# Nanobody mutations at a helix-and-strand surface of Dasania acylphosphatase

The surface covered by the binder, a nanobody, comprised a helix and the neighbouring strands of acylphosphatase from Dasania. Nothing was measured in the laboratory: structures and effects on binding were all computed.

Target sequence: MAEQLSTLHGFVSGKVQGVWFRAFTQQQALAANVCGWAKNLSDGRVEFMLSGAADDLLAVCKALHQGPEHARVDRVDVETLAYKELSGFQIR

Starting nanobody: EVQLVESGGGLVQAGGSLRLFCAASGFTVSTYDFAWLRQAPGKRREWVALIFTDGFLIYADSVKDRFTISRDNAKNTVSLQMNSLKPEDTAIYFCARIPGTKFDLWGQGTQVTVSS

Folding the sequences together gives this model.
Amino acid sequence: MAEQLSTLHGFVSGKVQGVWFRAFTQQQALAANVCGWAKNLSDGRVEFMLSGAADDLLAVCKALHQGPEHARVDRVDVETLAYKELSGFQIR
Amino acid sequence: EVQLVESGGGLVQAGGSLRLFCAASGFTVSTYDFAWLRQAPGKRREWVALIFTDGFLIYADSVKDRFTISRDNAKNTVSLQMNSLKPEDTAIYFCARIPGTKFDLWGQGTQVTVSS
């Protein structure tokens, strides 16, 4: 299968702040060789950027849908962007 | 023996619709995540849509609001409804199984050609 690099930009809604969601996202992304960042928004959502191989991005998106133990994920909105090379995974 | 077989491709005018099917044999579709991917001539293969075992869906931006991925456990198939087709949707479409974090099974693909 030919390697495909992509960037996903998105938002997670629900009980997703104050439950270690950004740290969880970083952990999953680093384990899957996905770079990017996660950021708490003032409206209660978590915003994220994920860059990597298509199957690695799918793995991280699967993890975000489930969320960490104390989170309740009501919705994940995702937009595919042209690949952006990012370094590491930052909590913002 | 496990396999995926895609069908439903063909030639269609821009603005038209097609429905692709991915028939699984040797395993049940209900226990795996699936993706549809596509590859246009001279281009890299790109993912199009993903369906998780719990029904969660992700779409590539280029097909969002036009394509719908779904699962039919009774028929043991995954399908892709494609509406408002554009010439840039022309590609060979593949379905693929994801038992965790990696694709492990693909079909042979089905050709979709959208004429302007």
């Amino acid at each position: 299968m030919a390697e495909q690099l992509s960037t996903l930009h998105g938002f997670v809604s629900g009980k997703v702040q104050g439950v270690w969601f950004r740290a969880f996202t970083q952990q999953q992304a680093l384990a899957a060789n996905v770079c990017g960042w996660a950021k708490n928004l003032s409206d209660g959502r978590v915003e994220f950027m994920l860059s990597g191989a298509a199957d690695d991005l799918l793995a991280v998106c699967k993890a975000l849908h489930q969320g960490p133990e104390h989170a309740r994920v009501d919705r994940v909105d995702v937009e595919t962007l042209a690949y952006k090379e990012l370094s590491g995974f930052q909590i913002r | 023996e496990v396999q995926l077989v895609e069908s439903g491709g063909g030639l269609v005018q821009a603005g038209g619709s097609l429905r692709l099917f991915c028939a699984a044999s040797g395993f049940t579709v209900s226990t795996y995540d699936f993706a549809w991917l596509r590859q246009a001539p001279g281009k890299r293969r790109e993912w199009v849509a993903l369906i998780f075992t719990d029904g969660f869906l992700i779409y590539a931006d280029s097909v969002k609001d036009r394509f719908t991925i779904s699962r039919d456990n009774a028929k043991n198939t995954v399908s892709l409804q494609m509406n408002s087709l554009k010439p840039e949707d022309t590609a060979i479409y593949f379905c693929a199984r994801i038992p965790g974090t990696k694709f492990d099974l693909w079909g042979q693909g089905t050709q979709v050609t959208v004429s302007s």

Residues were numbered sequentially along each chain, not by an antibody scheme. Each step mutated the baseline, the best design up to that point.

## The binder loops and the target helix

Introduced in step 1, F56L/T101L/F103P gave a predicted affinity that was compromised. The mutations removed aromatic rings from CDR2 and CDR3 and enlarged a CDR3 threonine. Neither the starting design nor this variant had a reliable pose, so contacts offered no explanation.

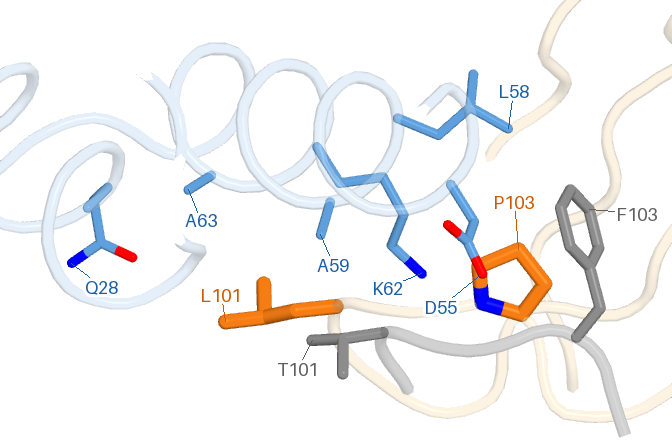
T101L and F103P near target Asp55, Leu58, Ala59 and Lys62, with old side chains gray, new ones orange and target residues blue. The close-ups each come from a single predicted structure, whose polar contacts are dashed; a bond that most other predictions lack is treated as absent in the text.

In step 2, D33E/F34W/P99A was predicted to be highly favorable for binding and became the baseline. A well-defined complex emerged, with Glu33 of CDR1 forming a salt bridge to Lys62 on the target helix. Binder Trp34 and Ala99 made no lasting contact. A larger ring and release from proline's backbone constraint may have reshaped the loops, but no mutation could be credited alone.

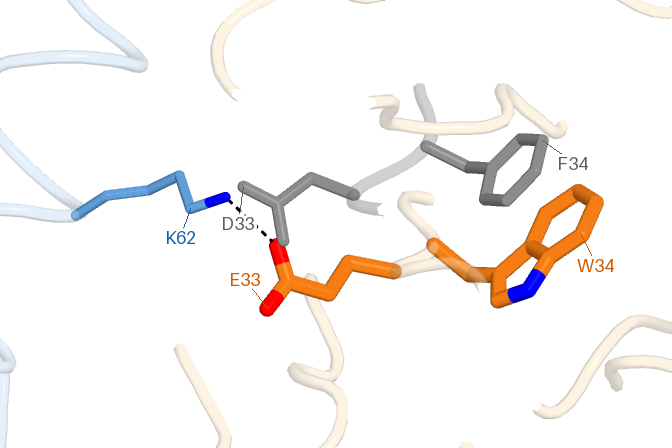
D33E and F34W with target Lys62.

Step 3 modified CDR2 through F52Q/D54S/F56S, and predicted affinity fell steeply. In the baseline, binder Phe52 lay against target Lys62 and His65, Asp54 hydrogen-bonded to that histidine, and Phe56 reached from it to target Asp74, Arg75 and Val76. The polar replacements probably covered too little of this surface, and no dependable pose remained.

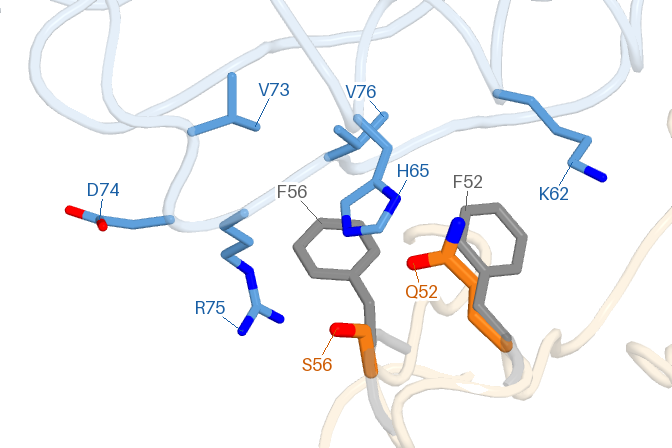
F56S and F52Q laid onto the earlier pose, with target Lys62, His65 and Val73 to Val76.

With F52I/Y59I/F103I, step 4 gave a modelled affinity that was severely compromised. Besides Phe52, it replaced binder Tyr59, which grazed the target strand, and Phe103, which rested on target Ala54 and Leu58 and made a backbone hydrogen bond to Asp55. The pose became uncertain although isoleucine is hydrophobic, suggesting that side-chain shape also mattered.

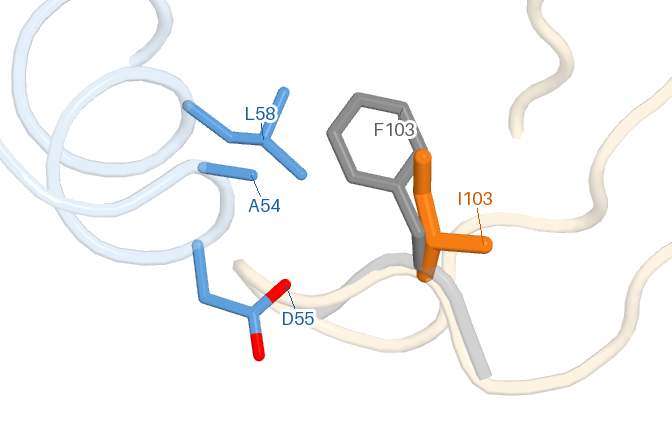
F103I laid onto the earlier pose, with target Ala54, Asp55 and Leu58.

T31D/E33D/T53L, in step 5, was computed to be strongly favorable and was carried forward as the baseline. The shorter Asp33 kept the salt bridge to target Lys62, while binder positions 31 and 53 had no stable contact before or after. Binder Phe56 gained target Val73, and framework Arg44 exchanged target Ser6 for Ala82. These shifts suggested a subtle reseating, for which no single mutation could be credited.

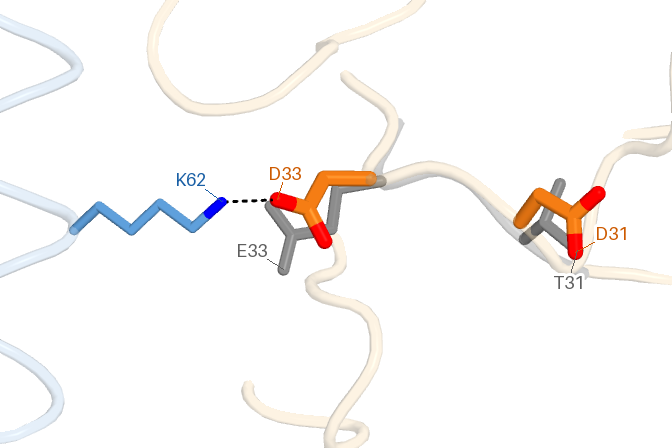
E33D and T31D with target Lys62.

## The strand edge and the region around target Lys62

In step 6 the binder received I58A/I98L/G100Q, and its expected affinity dropped sharply. Binder Ile58 had packed against target Val76 and Val78, Ile98 had met target Leu58, and the Gly100 backbone had hydrogen-bonded to target Lys62. The variant could not be placed reliably. Alanine was plausibly too short to reach the valines, though either CDR3 mutation may have contributed.

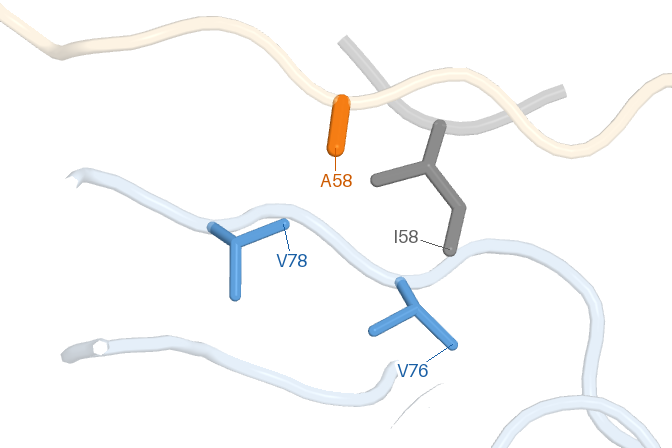
I58A with target Val76 and Val78.

Introducing D33E/F52R/T101R in step 7 left predicted affinity badly compromised, with no clear pose. Binder Thr101 had touched the small target Ala59, and Phe52 had flanked target Lys62. Two long cationic side chains near that lysine may have caused crowding and repulsion. Glu33 was a less likely cause, having formed the salt bridge earlier.

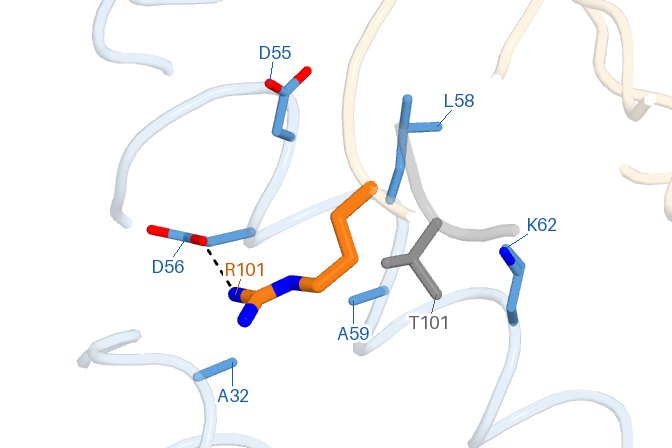
T101R with target Asp55, Leu58, Ala59 and Lys62.

In step 8, D31T/L53T/A99R was predicted to be unfavorable. None of these binder positions contacted the target consistently in either design. Framework Asp61 and Ser62 gained backbone hydrogen bonds to target Glu79, but binder Glu46 also approached that acid. Like-charge repulsion or altered loop shape could have outweighed the new bonds.

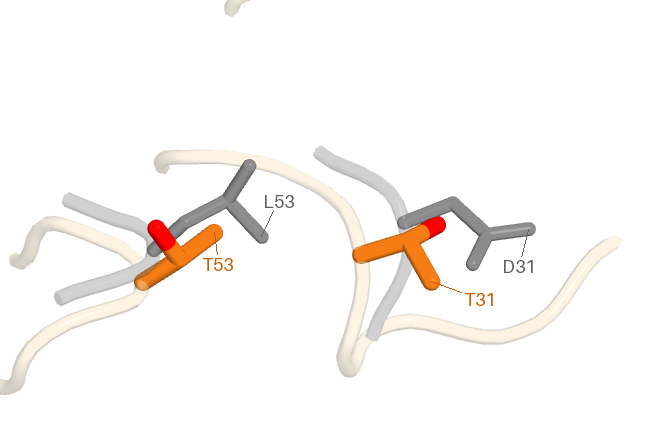
D31T and L53T, with no target residue close enough to be drawn.

Step 9 modified the binder through F56K/Y59L/G100K, and computed affinity held roughly steady. Binder Lys56 retained target His65 but lost the ring's contacts from Val73 to Val76. Leu59 formed backbone-to-backbone hydrogen bonds with target Val76 and Val78, which Tyr59 had only brushed, and binder Ile58 gained target Cys61. Lys100 preserved the backbone bond to target Lys62. Closer strand pairing may have offset the lost packing. The baseline was kept.

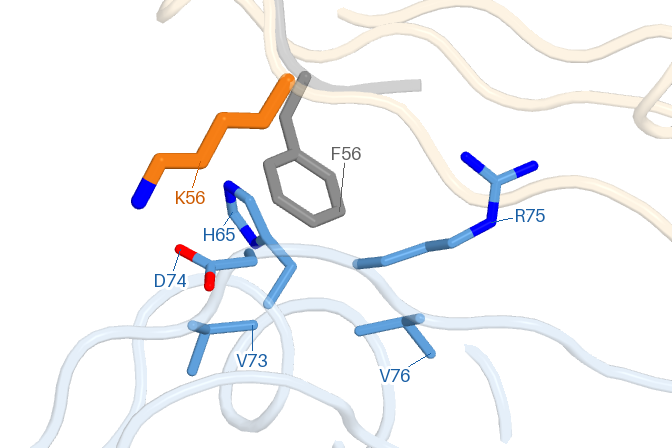
F56K with target His65 and Val73 to Val76.

## The patch around target Leu58 and the supporting loops

When L57F/I98V/F103L was introduced in step 10, predicted affinity was heavily compromised and the pose was no longer defined. Binder Leu57 had only skimmed target Val76, whereas Ile98 and Phe103 had both packed on target Leu58. Shrinking the two together probably loosened this hydrophobic cluster, although the added bulk at 57 could not be excluded.

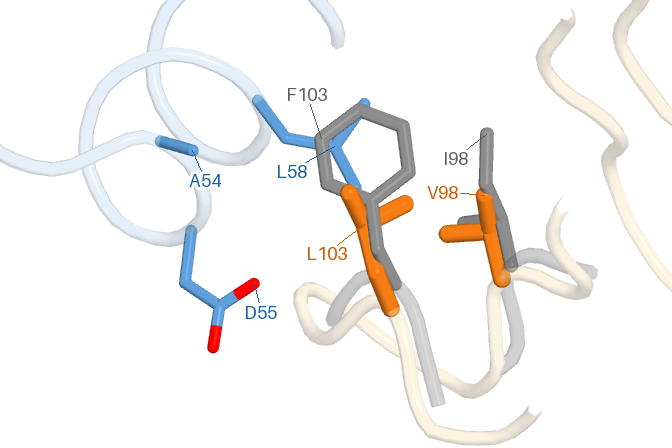
F103L and I98V with target Ala54, Asp55 and Leu58.

L50K/Y59R/F103Y, in step 11, was modelled as very unfavorable and yielded no trustworthy pose. Binder Leu50 had lightly touched target Leu58, and Tyr59 the target strand. The mutations brought charges toward these largely nonpolar regions and added a hydroxyl to the ring that had met target Ala54 and Leu58. The cost of burying polar groups was a possible explanation.

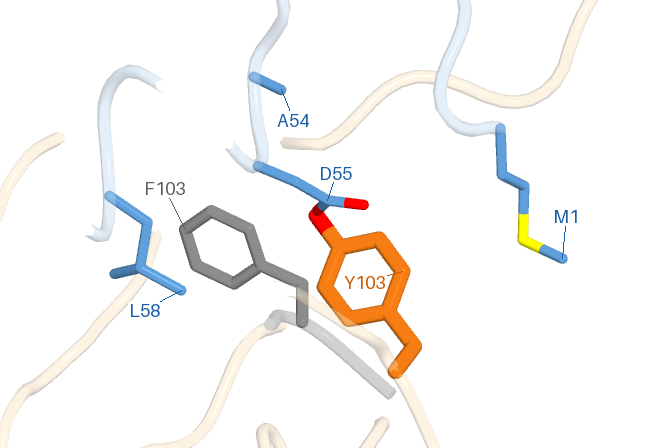
F103Y with target Met1, Ala54, Asp55 and Leu58.

Step 12 applied D31T/W34F/A99P, restoring three starting residues, and expected affinity fell markedly. None had persistent target contacts before or after. Nevertheless, binder Trp47 lost its backbone hydrogen bond to target Thr80, and Phe56 lost target Val73 and Asp74. This pointed to an indirect role for these positions in holding the binding surface in shape.

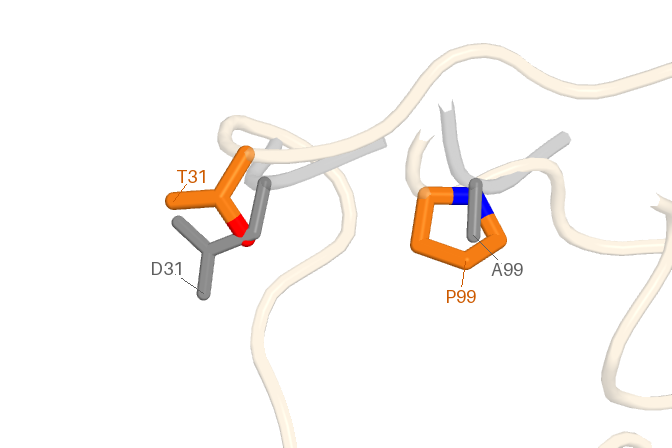
A99P and D31T, with no target residue within drawing range.

## Target His65 and its neighbours

The introduction of F52L/F56H/G100E in step 13 gave a greatly compromised predicted affinity and an unresolved pose. Both binder phenylalanines on target His65 were replaced, and an acid was added where the Gly100 backbone had bound target Lys62. Since positions 56 and 100 had tolerated lysine in step 9, the loss of Phe52 was a reasonable suspect, though not an isolated one.

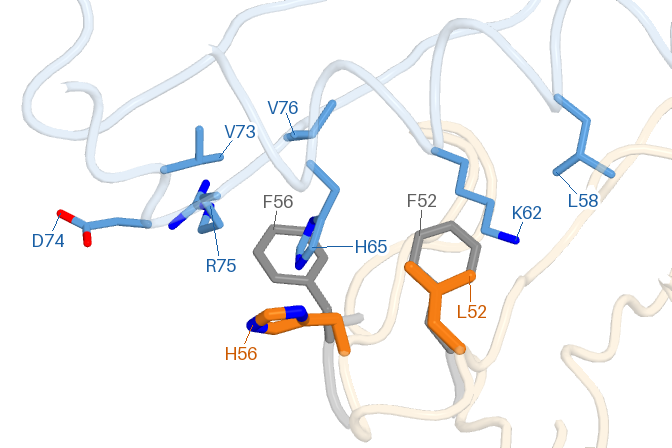
F56H and F52L with target Lys62, His65 and Val73 to Val76.

In step 14, F52Q/D54T/I58Y was predicted to be strongly unfavorable. It removed the ring against target Lys62 and His65, replaced the carboxylate bonded to that histidine, and put tyrosine where isoleucine had fitted against target Val76 and Val78. No convincing pose survived. Together with step 6, this hinted that binder position 58 suited a medium-sized aliphatic side chain.

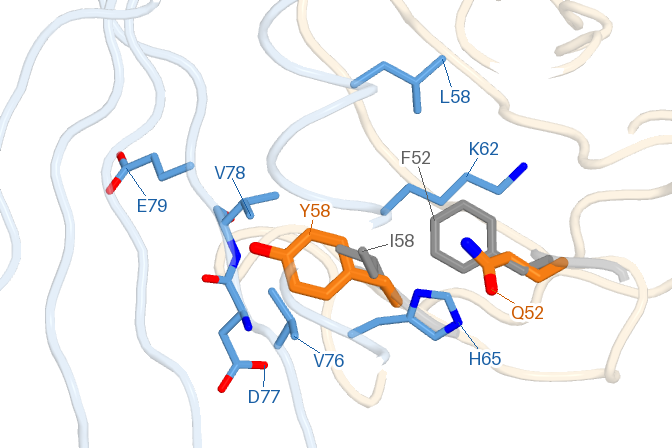
I58Y and F52Q laid onto the earlier pose, with target Lys62, His65, Val76 and Val78.

Through F56Y/G100K/F103D, step 15 lowered modelled affinity substantially and left the pose undetermined. Tyrosine preserved the ring that had spanned target His65 and the strand, and Lys100 had been accommodated before. Binder Asp103 seemed the likeliest cause, since it replaced packing on target Ala54 and Leu58 with a negative charge beside target Asp55.

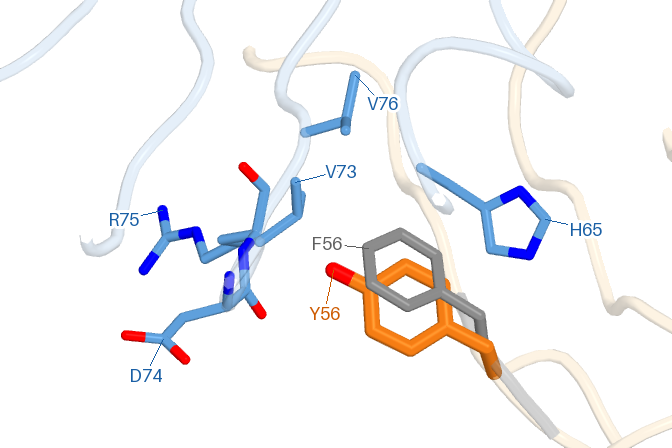
F56Y laid onto the earlier pose, with target His65 and Val73 to Val76.

Introduced in step 16, D33E/W34F/L53I gave a computed affinity that was much compromised. Binder Glu33 kept the salt bridge to target Lys62, positions 34 and 53 still lacked stable contacts, and Phe56 lost target Val73. So small a contact change did not account for the decline. W34F was shared with step 12, consistent with a structural role for the tryptophan.

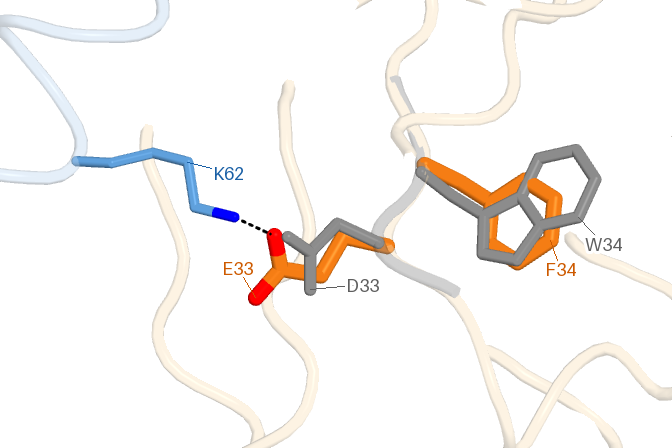
D33E and W34F with target Lys62.

F52V/L57F/F103G, in step 17, was predicted to be highly unfavorable, and the variant had no reliable pose. Besides enlarging binder Leu57 near target Val76, it removed the ring on target Lys62 and His65 and the ring on target Ala54 and Leu58. The binder presumably lost its hold on both ends of the helix.

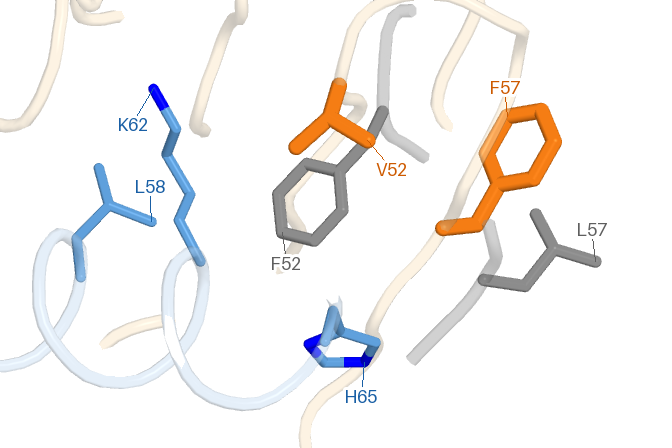
F52V and L57F with target Leu58, Lys62 and His65.

## The complete interface

The best design was that of step 5, with far better predicted binding than the start and a confidently modelled interface. It carried T31D/F34W/T53L/P99A, with position 33 back at aspartate. None of the four mutated residues made steady contact with the target.

Final nanobody: EVQLVESGGGLVQAGGSLRLFCAASGFTVSDYDWAWLRQAPGKRREWVALIFLDGFLIYADSVKDRFTISRDNAKNTVSLQMNSLKPEDTAIYFCARIAGTKFDLWGQGTQVTVSS

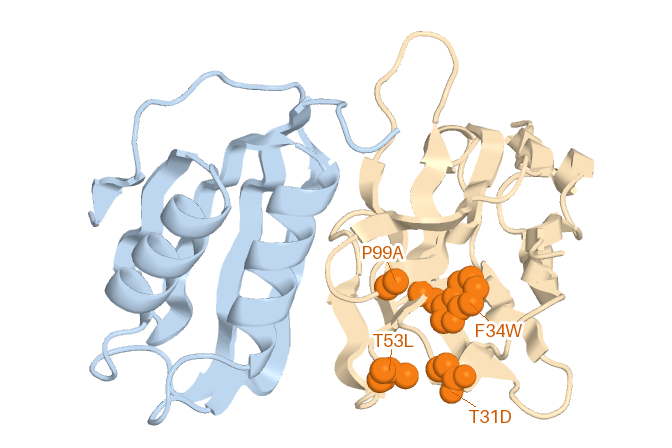
The final complex, with the target pale blue, the binder pale orange and side chains that differ from the start as orange spheres.

The predictions favored hydrophobic coverage of the helix and adjacent strand: binder Phe52 on target Lys62 and His65, Ile98 and Phe103 on target Leu58, and Ile58 on target Val76 and Val78. Framework Trp47, never mutated, spanned target Leu8, Leu57, Leu58, Cys61 and Val78. The favored polar partners were acids, binder Asp33 for target Lys62 and Asp54 for target His65. Behind these contacts, the models preferred binder Asp31, Trp34, Leu53 and Ala99 in combination.

Binder positions 56, 59 and 100 allowed some latitude, at least when changed together. The predictions disfavored replacing Phe52 or Phe103, resizing Ile58, adding charge near target Leu58, and restoring Phe34 or Pro99, with the caution that every such mutation was tested alongside others.